# Tuning a minibinder against a heme-binding protein

A glutamine on a helix of the target, a heme-binding protein from Pseudomonadota, stands out at this site because it hydrogen-bonds to both the backbone and a side chain of the starting 63-residue minibinder. All structures and binding outcomes here are computed predictions, and none comes from an experiment.

Target sequence: MSKMKQKLFAGFFAAGSMVVAFSAGAQVSTSGYVLPMNLALQGALEAVQTCAAKGYDVTATVVDVAGTPQVVLRGDHATIHTKDTAYRKAYTIVTMGPIFHLDVTSQFLDTLAKYPPLAAQGLAATPNVLALPGGAAIKVHDEIVAGIGVGGSPGGDKDEACAKAGVAKIQAGLPH

Starting binder: MTFSQDDNGEFVLDKDGDPILEDNKLVLKPTKDLKLMEGKSYHVELIDRDGKTHKFTLKRKAK

Predicted starting complex, target first:
């Protein structure tokens, strides 16, 4: 399964002028807000430390609205696969979240349950999508502007609680 | 790379929001909003606006 084809399709119309190939943040966001790196790192760190305080060794990843990683933060002893699962949960919330009005990726599972099984399976098989709890949206004025994904806890619900703690930590630093 | 943190300050970024390097190492200032657990390490990758990945380790020294 190739994860790169969607980016190639998104960029290929700008062939003559190149550029639009990938300033995806400006093209997908209506507010134009870009999460500052300092807040992204604070959110990721809070997520990892919240899980660590409960004995869970996790990775947290923050992505922008294009699904591009901004921060990857792996706690000690988190297994290497969590870099991928945390990324995919963050990717899922910034891509499926605007479509289905999600706050967290556990809600994506509820959404998929409403569709015929073949359509739901096809949607969940979208490259970089992971239909598991553990992703949380960062919102400004009800618009998703970034996402945090967490992987490595013994259950996606536990991952998601940590991701939500990360969002809550940085909420005061966001425009209201 | 690693550094000690005293809970005061922010990560040091340039005026464009990119990580600052000194001798090919990130320059991080302490921030009071980051309270690292003593003796724990965190493996960080920051992706700057040019798409370059900066890897380092955050560690709070145990007393």
């Amino acid at each position: 399964m190739s994860k790169m084809k969607q980016k190639l399709f998104a960029g290929f119309f700008a062939a003559g002028s190149m550029v639009v190939a990938f300033s995806a943040g400006a093209q997908v966001s209506t507010s134009g807000y870009v999460l500052p790196m300092n807040l992204a790192l604070q959110g990721a760190l809070e997520a990892v430390q919240t899980c660590a305080a409960k004995g869970y060794d996790v990775t947290a990843t923050v992505v922008d609205v294009a699904g591009t990683p901004q921060v990857v933060l792996r706690g000690d002893h988190a297994t290497i696969h969590t870099k991928d699962t945390a990324y995919r949960k963050a990717y899922t919330i910034v891509t499926m979240g605007p479509i289905f009005h999600l706050d967290v990726t556990s809600q994506f599972l509820d959404t998929l349950a409403k569709y015929p099984p073949l359509a739901a399976q096809g949607l969940a098989a979208t490259p970089n999508v992971l239909a598991l709890p553990g992703g949380a949206a960062i919102k400004v004025h009800d618009e998703i502007v970034a996402g945090i994904g967490v992987g490595g806890s013994p259950g996606g619900d536990k991952d998601e609680a940590c991701a939500k703690a990360g969002v809550a930590k940085i909420q005061a630093g966001l425009p209201h | 790379m690693t550094f000690s943190q005293d809970d005061n300050g922010e990560f040091v970024l340039d005026k464009d929001g990119d990580p600052i390097l000194e001798d090919n190492k990130l320059v991080l200032k302490p921030t009071k909003d980051l309270k690292l657990m003593e003796g724990k390490s965190y493996h960080v990758e920051l992706i700057d606006r040019d798409g370059k990945t900066h890897k380092f380790t955050l560690k709070r020294k145990a007393k």

That glutamine is target Gln49. A binder loop spanning residues 34 to 37 lies along its helix, while the binder's third strand pairs with the target backbone from Gln70 to Asp76. Each round mutates the incumbent, meaning the best design so far.

## The loop and the paired strand

Round 1 is p.Phe11Tyr/p.Lys35Leu. Binder Phe11 rests on target Leu41, and the backbone of Lys35 hydrogen-bonds to target Gln49. The pair is predicted to be tolerated, with no gain, so the starting design stays. Tyr11 loses the contact, while Leu35 keeps the bond, which apparently does not require lysine.

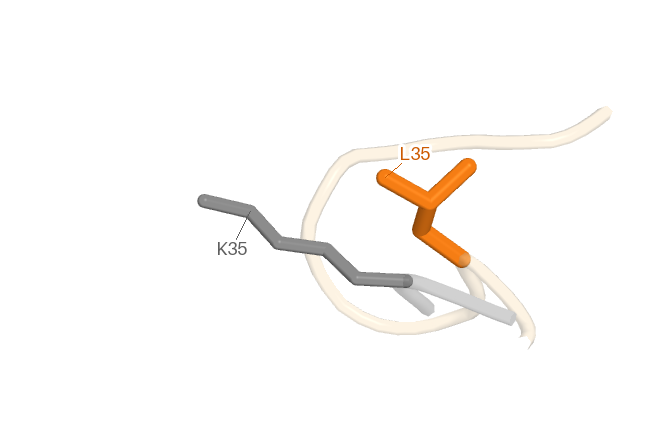
The p.Lys35Leu site, with the old side chain gray and the new one orange; target residues, blue in close-ups, are too distant to appear here. These views use one predicted model apiece and draw its polar contacts as dashes; a bond that most other predictions lack is treated as absent in the text.

Round 2 brings p.Ser41Lys/p.Ile47Val. Binder Ser41 pairs with the backbone of target Asp76, while Ile47 pairs with target Gln70 and leans on it and Pro69. The variant scores about level with the incumbent and is not kept. Both backbone bonds survive, which may explain the tie; Lys41 adds packing against Asp76, and Val47 loses it against Gln70.

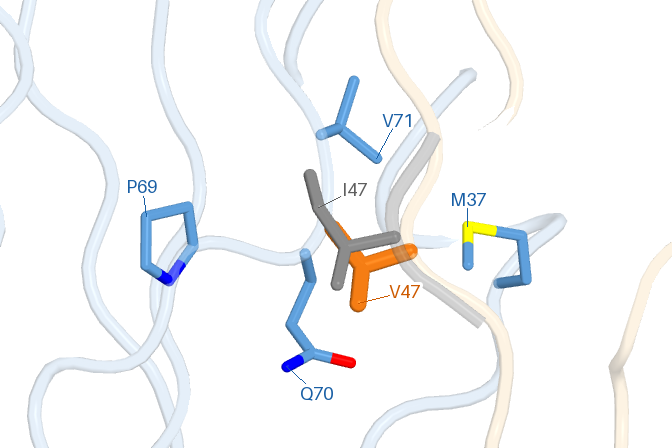
The p.Ile47Val mutation beside target Met37, Pro69, Gln70 and Val71.

In round 3, p.Leu46Phe replaces a leucine nestled against target Met37 and Val71. It is predicted to impair binding. The binder can no longer be placed reliably, perhaps because the rigid ring is too bulky for this hydrophobic patch.

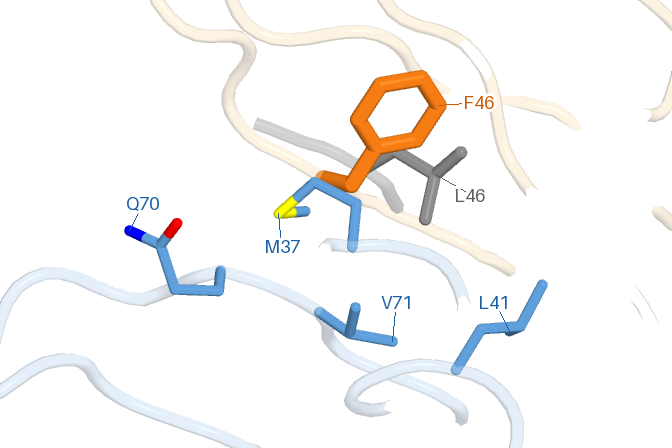
The p.Leu46Phe mutation among target Met37, Leu41, Gln70 and Val71.

Round 4 tests p.Thr31Ile/p.Lys35Thr. Binder Thr31 has no lasting target contact, and Lys35 has its backbone bond to target Gln49. The calculation favors the pair, which becomes the incumbent. Ile31 grazes target Leu41, Thr35 keeps the bond, and binder Phe11 loses its contact with Leu41. Extra hydrophobic surface or a better-shaped loop could be responsible, but the two mutations cannot be separated.

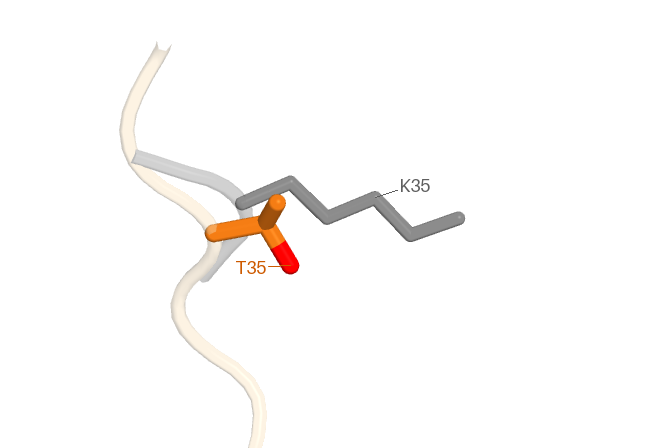
The p.Lys35Thr site, with no target residue near enough to draw.

Round 5, p.Leu21Gly/p.Leu46Pro, changes a helix leucine with no regular target partner and the strand leucine against target Met37 and Val71. The result is predicted to be severely damaging. No dependable binding geometry emerges. Proline lacks the amide hydrogen used in sheet pairing and glycine tends to loosen helices, so either could disturb the fold.

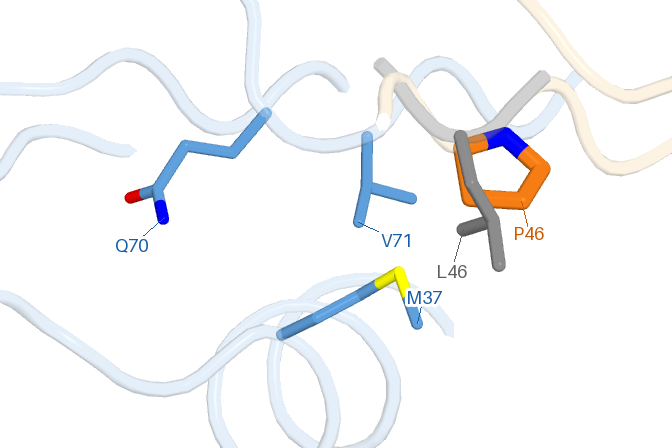
The p.Leu46Pro mutation with target Met37, Gln70 and Val71.

For round 6, p.Thr35Ser/p.Ile47Met alters the threonine bonded to target Gln49 and the isoleucine lying on target Pro69 and Gln70. This is expected to reduce affinity. The backbone bonds persist, but Met47 lies against target Thr68 instead. Both mutations remove a beta branch, so lost rigidity is a possible cause.

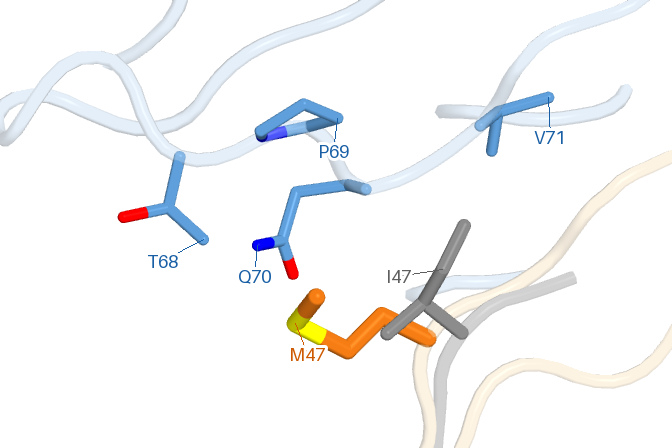
The p.Ile47Met mutation near target Thr68, Pro69, Gln70 and Val71.

Round 7 makes p.Thr35Asn alone, again at the backbone bond to target Gln49. It scores below the incumbent. Asn35 only brushes Gln49 and the bond is gone. Since lysine, leucine, threonine and serine all keep that bond, asparagine may prefer a different loop conformation.

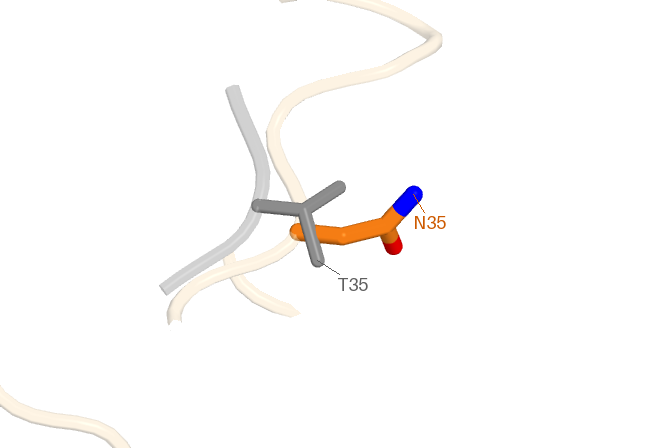
The p.Thr35Asn site, with the old binder overlaid on the new pose and no target residue within drawing range.

In round 8, p.Leu36Lys swaps out the loop leucine that sits on target Leu45. The calculation strongly disfavors it. The model finds no convincing placement, plausibly because a charged side chain is a poor cover for a hydrophobic residue.

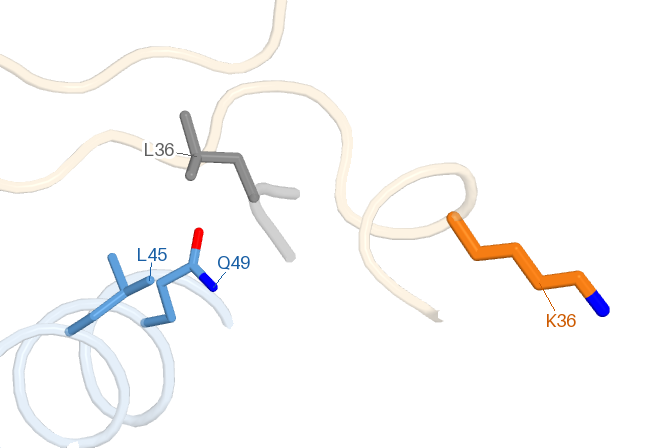
The p.Leu36Lys variant overlaid on the earlier pose, beside target Leu45 and Gln49.

## Around target Met37 and Leu41

Round 9 tries p.Leu46Ile at the leucine touching target Met37 and Val71. Predicted binding is essentially unchanged, and the incumbent stays. Ile46 holds the first contact and drops the second. Set beside phenylalanine, this suggests the position suits an aliphatic side chain of about leucine's size.

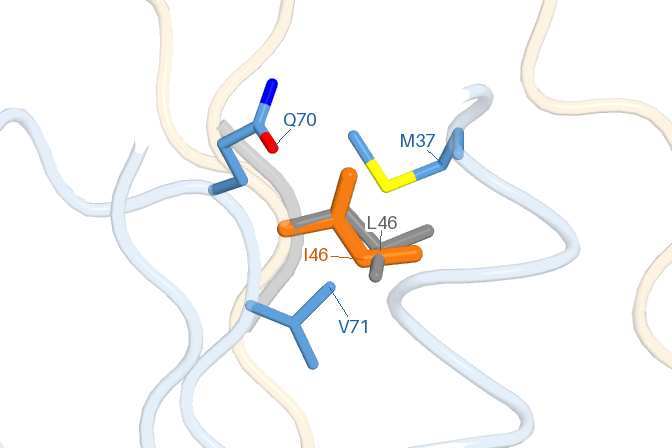
The p.Leu46Ile mutation facing target Met37, Gln70 and Val71.

Round 10 is p.Pro30Val, at a residue of the binder's first helix that makes no consistent target contact. It is predicted to improve binding greatly and is carried forward. Val30 meets target Met37, Asn38 and Leu41, and binder Leu46 now reaches Leu41 too. Valine probably extends the hydrophobic interface, and removing proline may also help the helix settle.

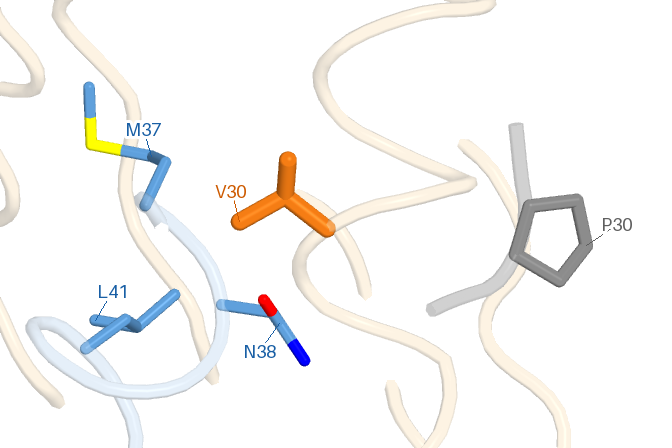
The p.Pro30Val mutation with target Met37, Asn38 and Leu41, the old binder overlaid on the new pose.

## Contacts with target Leu45 and Val72

Round 11 combines p.Leu36Asn/p.Glu45Tyr. Binder Leu36 covers target Leu45, while binder Glu45 pairs with and rests on target Val72 and forms a salt bridge to target Lys83. The variant scores far below the incumbent. Its position on the target is uncertain. Losing either the hydrophobic cover or the negative charge could account for this.

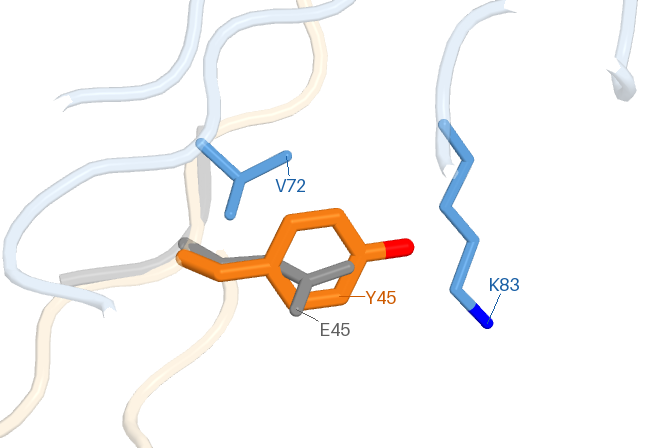
The p.Glu45Tyr mutation next to target Val72 and Lys83.

In round 12, p.Leu36Phe/p.Ser41Gln changes the leucine on target Leu45 and the serine that pairs with and touches target Asp76. Affinity is expected to fall sharply. No trustworthy complex is modelled. Position 41 accepted lysine earlier, so suspicion falls on the ring at 36, though this round does not isolate it.

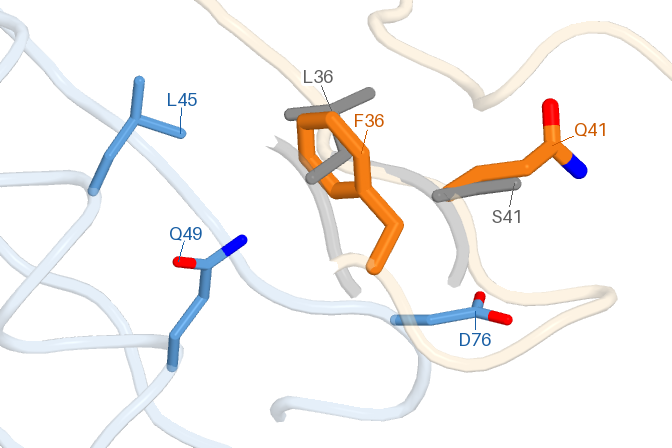
The p.Leu36Phe/p.Ser41Gln mutations with target Leu45, Gln49 and Asp76.

Round 13 introduces p.Leu34His, where the leucine spans target Leu41, Gln42 and Leu45. It is predicted to be very damaging. His34 keeps Gln42 and Leu45 but loses Leu41. Binder Val30 trades target Met37 for Gln42, and binder Met37 stops resting on target Gln49. The polar ring seems to unsettle packing along the helix.

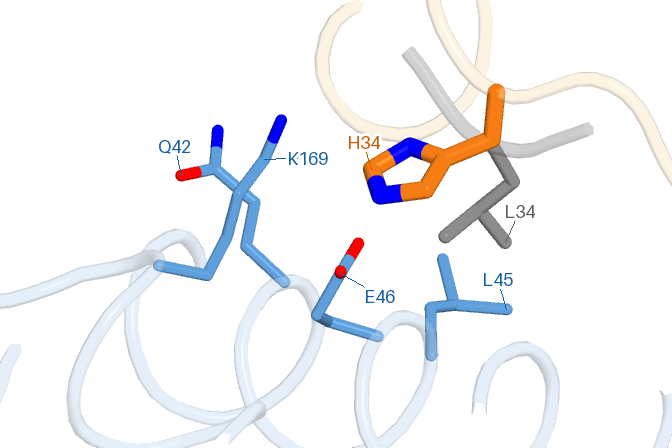
The p.Leu34His mutation with target Gln42, Leu45, Glu46 and Lys169, the old binder overlaid on the new pose.

Round 14 applies p.Thr35Leu/p.Val44Gly. Binder Thr35 bonds to target Gln49, and Val44 lightly contacts target Leu41, Val72 and Leu73. The pair is heavily disfavored by the calculation. The binder finds no clear seat. Leucine at 35 was tolerated in an earlier background, so glycine weakening the paired strand is the likelier cause.

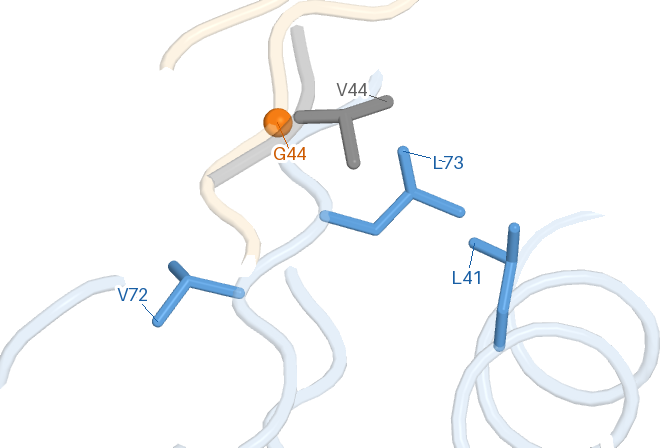
The p.Val44Gly mutation near target Leu41, Val72 and Leu73.

## The binder's periphery and the helix-facing loop

Round 15, p.Leu26Tyr/p.Lys55Pro, changes residues in the binder's first helix and fourth strand, neither in sustained contact with the target. The pair is predicted to be advantageous, and both mutations join the incumbent. Tyr26 just reaches target Met37, and Pro55 gains no partner. Binder Val30 and Glu45 lose packing against target Asn38 and Val72, respectively. These contacts do not explain the gain.

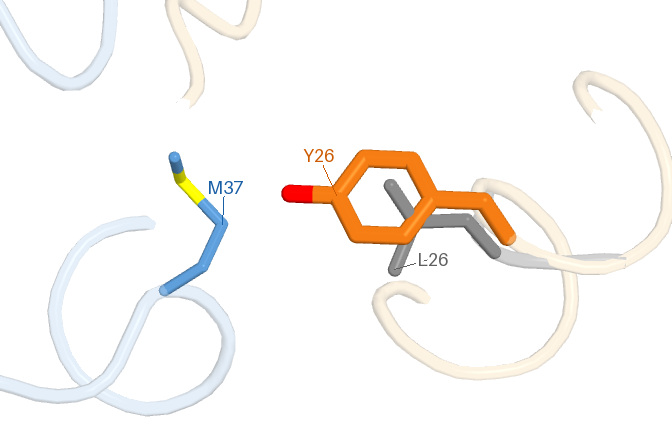
The p.Leu26Tyr mutation beside target Met37.

Round 16 uses p.Leu34Gln to replace the leucine lying across target Leu41, Gln42 and Leu45. It is expected to reduce affinity substantially. Gln34 hydrogen-bonds to the backbone of target Gln42 and touches Gln42, Leu45 and Lys169, but not Leu41. Binder Lys40 gains a salt bridge to target Asp57, and binder Tyr42 reaches target Arg74 and Gly75.

However, binder Val30 leaves target Met37, and target Gln49 loses both its bond to binder Thr35 and its packing with binder Met37. As with histidine, a polar residue here appears to shift the binder, and the added contacts do not seem to compensate.

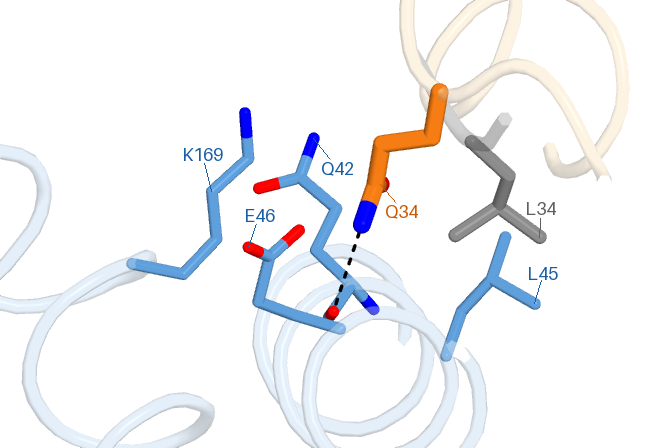
The p.Leu34Gln mutation with target Gln42, Leu45, Glu46 and Lys169, the old binder overlaid on the new pose.

In round 17, p.Leu36Phe/p.Glu45Gln alters the leucine on target Leu45 and the glutamate that pairs with target Val72 and bridges to Lys83. Binding is predicted to be badly impaired. The model cannot settle on an arrangement. Phenylalanine may fit poorly, as suspected before, but glutamine also removes the charge needed for the salt bridge.

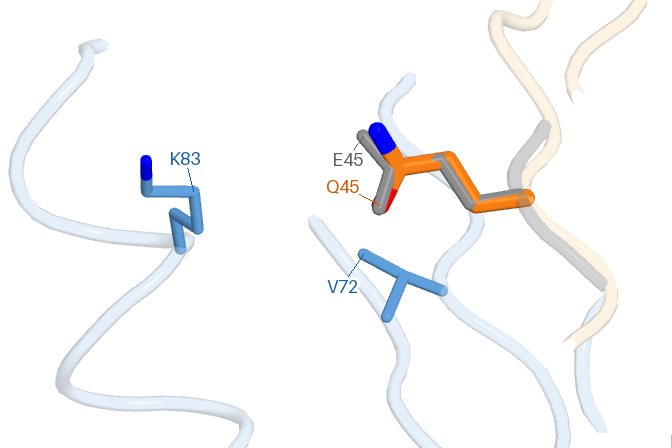
The p.Glu45Gln mutation facing target Val72 and Lys83.

Round 18 is p.Ile31Leu/p.Met37Val. Binder Ile31 skims target Leu41, while binder Met37 bonds through its backbone to target Gln49 and lies against it and Ala52. The variant scores far below the incumbent. Leu31 loses its light contact, and Val37 retains only a glancing one with Gln49. Valine may be too short to replace methionine, although Leu31 could contribute.

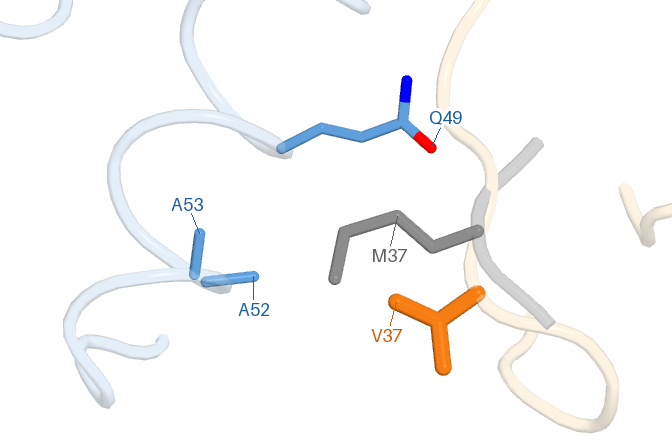
The binder's p.Met37Val mutation near target Gln49, Ala52 and Ala53.

## The whole interface

The best design is the incumbent from round 15, carrying p.Leu26Tyr/p.Pro30Val/p.Thr31Ile/p.Lys35Thr/p.Lys55Pro. It scores far above the start, and its interface is modelled with confidence.

Final binder: MTFSQDDNGEFVLDKDGDPILEDNKYVLKVIKDLTLMEGKSYHVELIDRDGKTHPFTLKRKAK

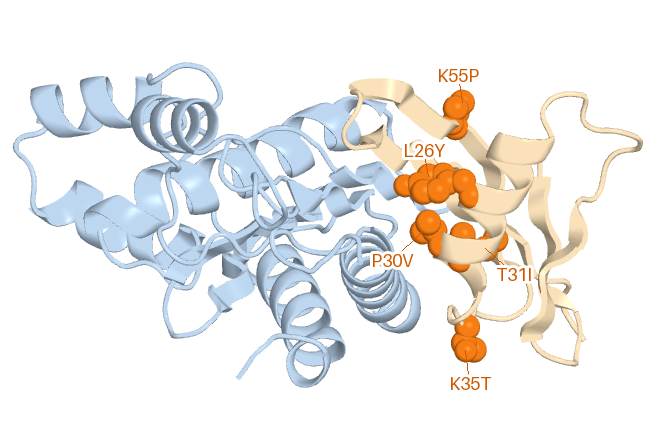
The final complex, with the target pale blue, the binder pale orange and side chains that differ from the start as orange spheres.

The predictions favor aliphatic cover for target Met37, Leu41 and Leu45. On the binder, that means valine at 30, the clearest single gain, leucines at 34 and 36, and leucine or isoleucine at 46. Around target Gln49, they favor a loop that keeps its backbone hydrogen bonds from binder Thr35 and Met37. Binder Tyr42 also bonds there but is never varied.

Along the target strand, the favored design pairs through binder residues 41, 43, 45 and 47, with Glu45 facing target Lys83. The evidence for binder Met37, Val44 and Glu45 comes only from double mutations, as does that for Tyr26, Ile31 and Pro55.

The calculation argues against polar residues at binder positions 34 and 36, asparagine at 35, phenylalanine at 46 and probably at 36, and, less directly, glycine or proline in the paired strand.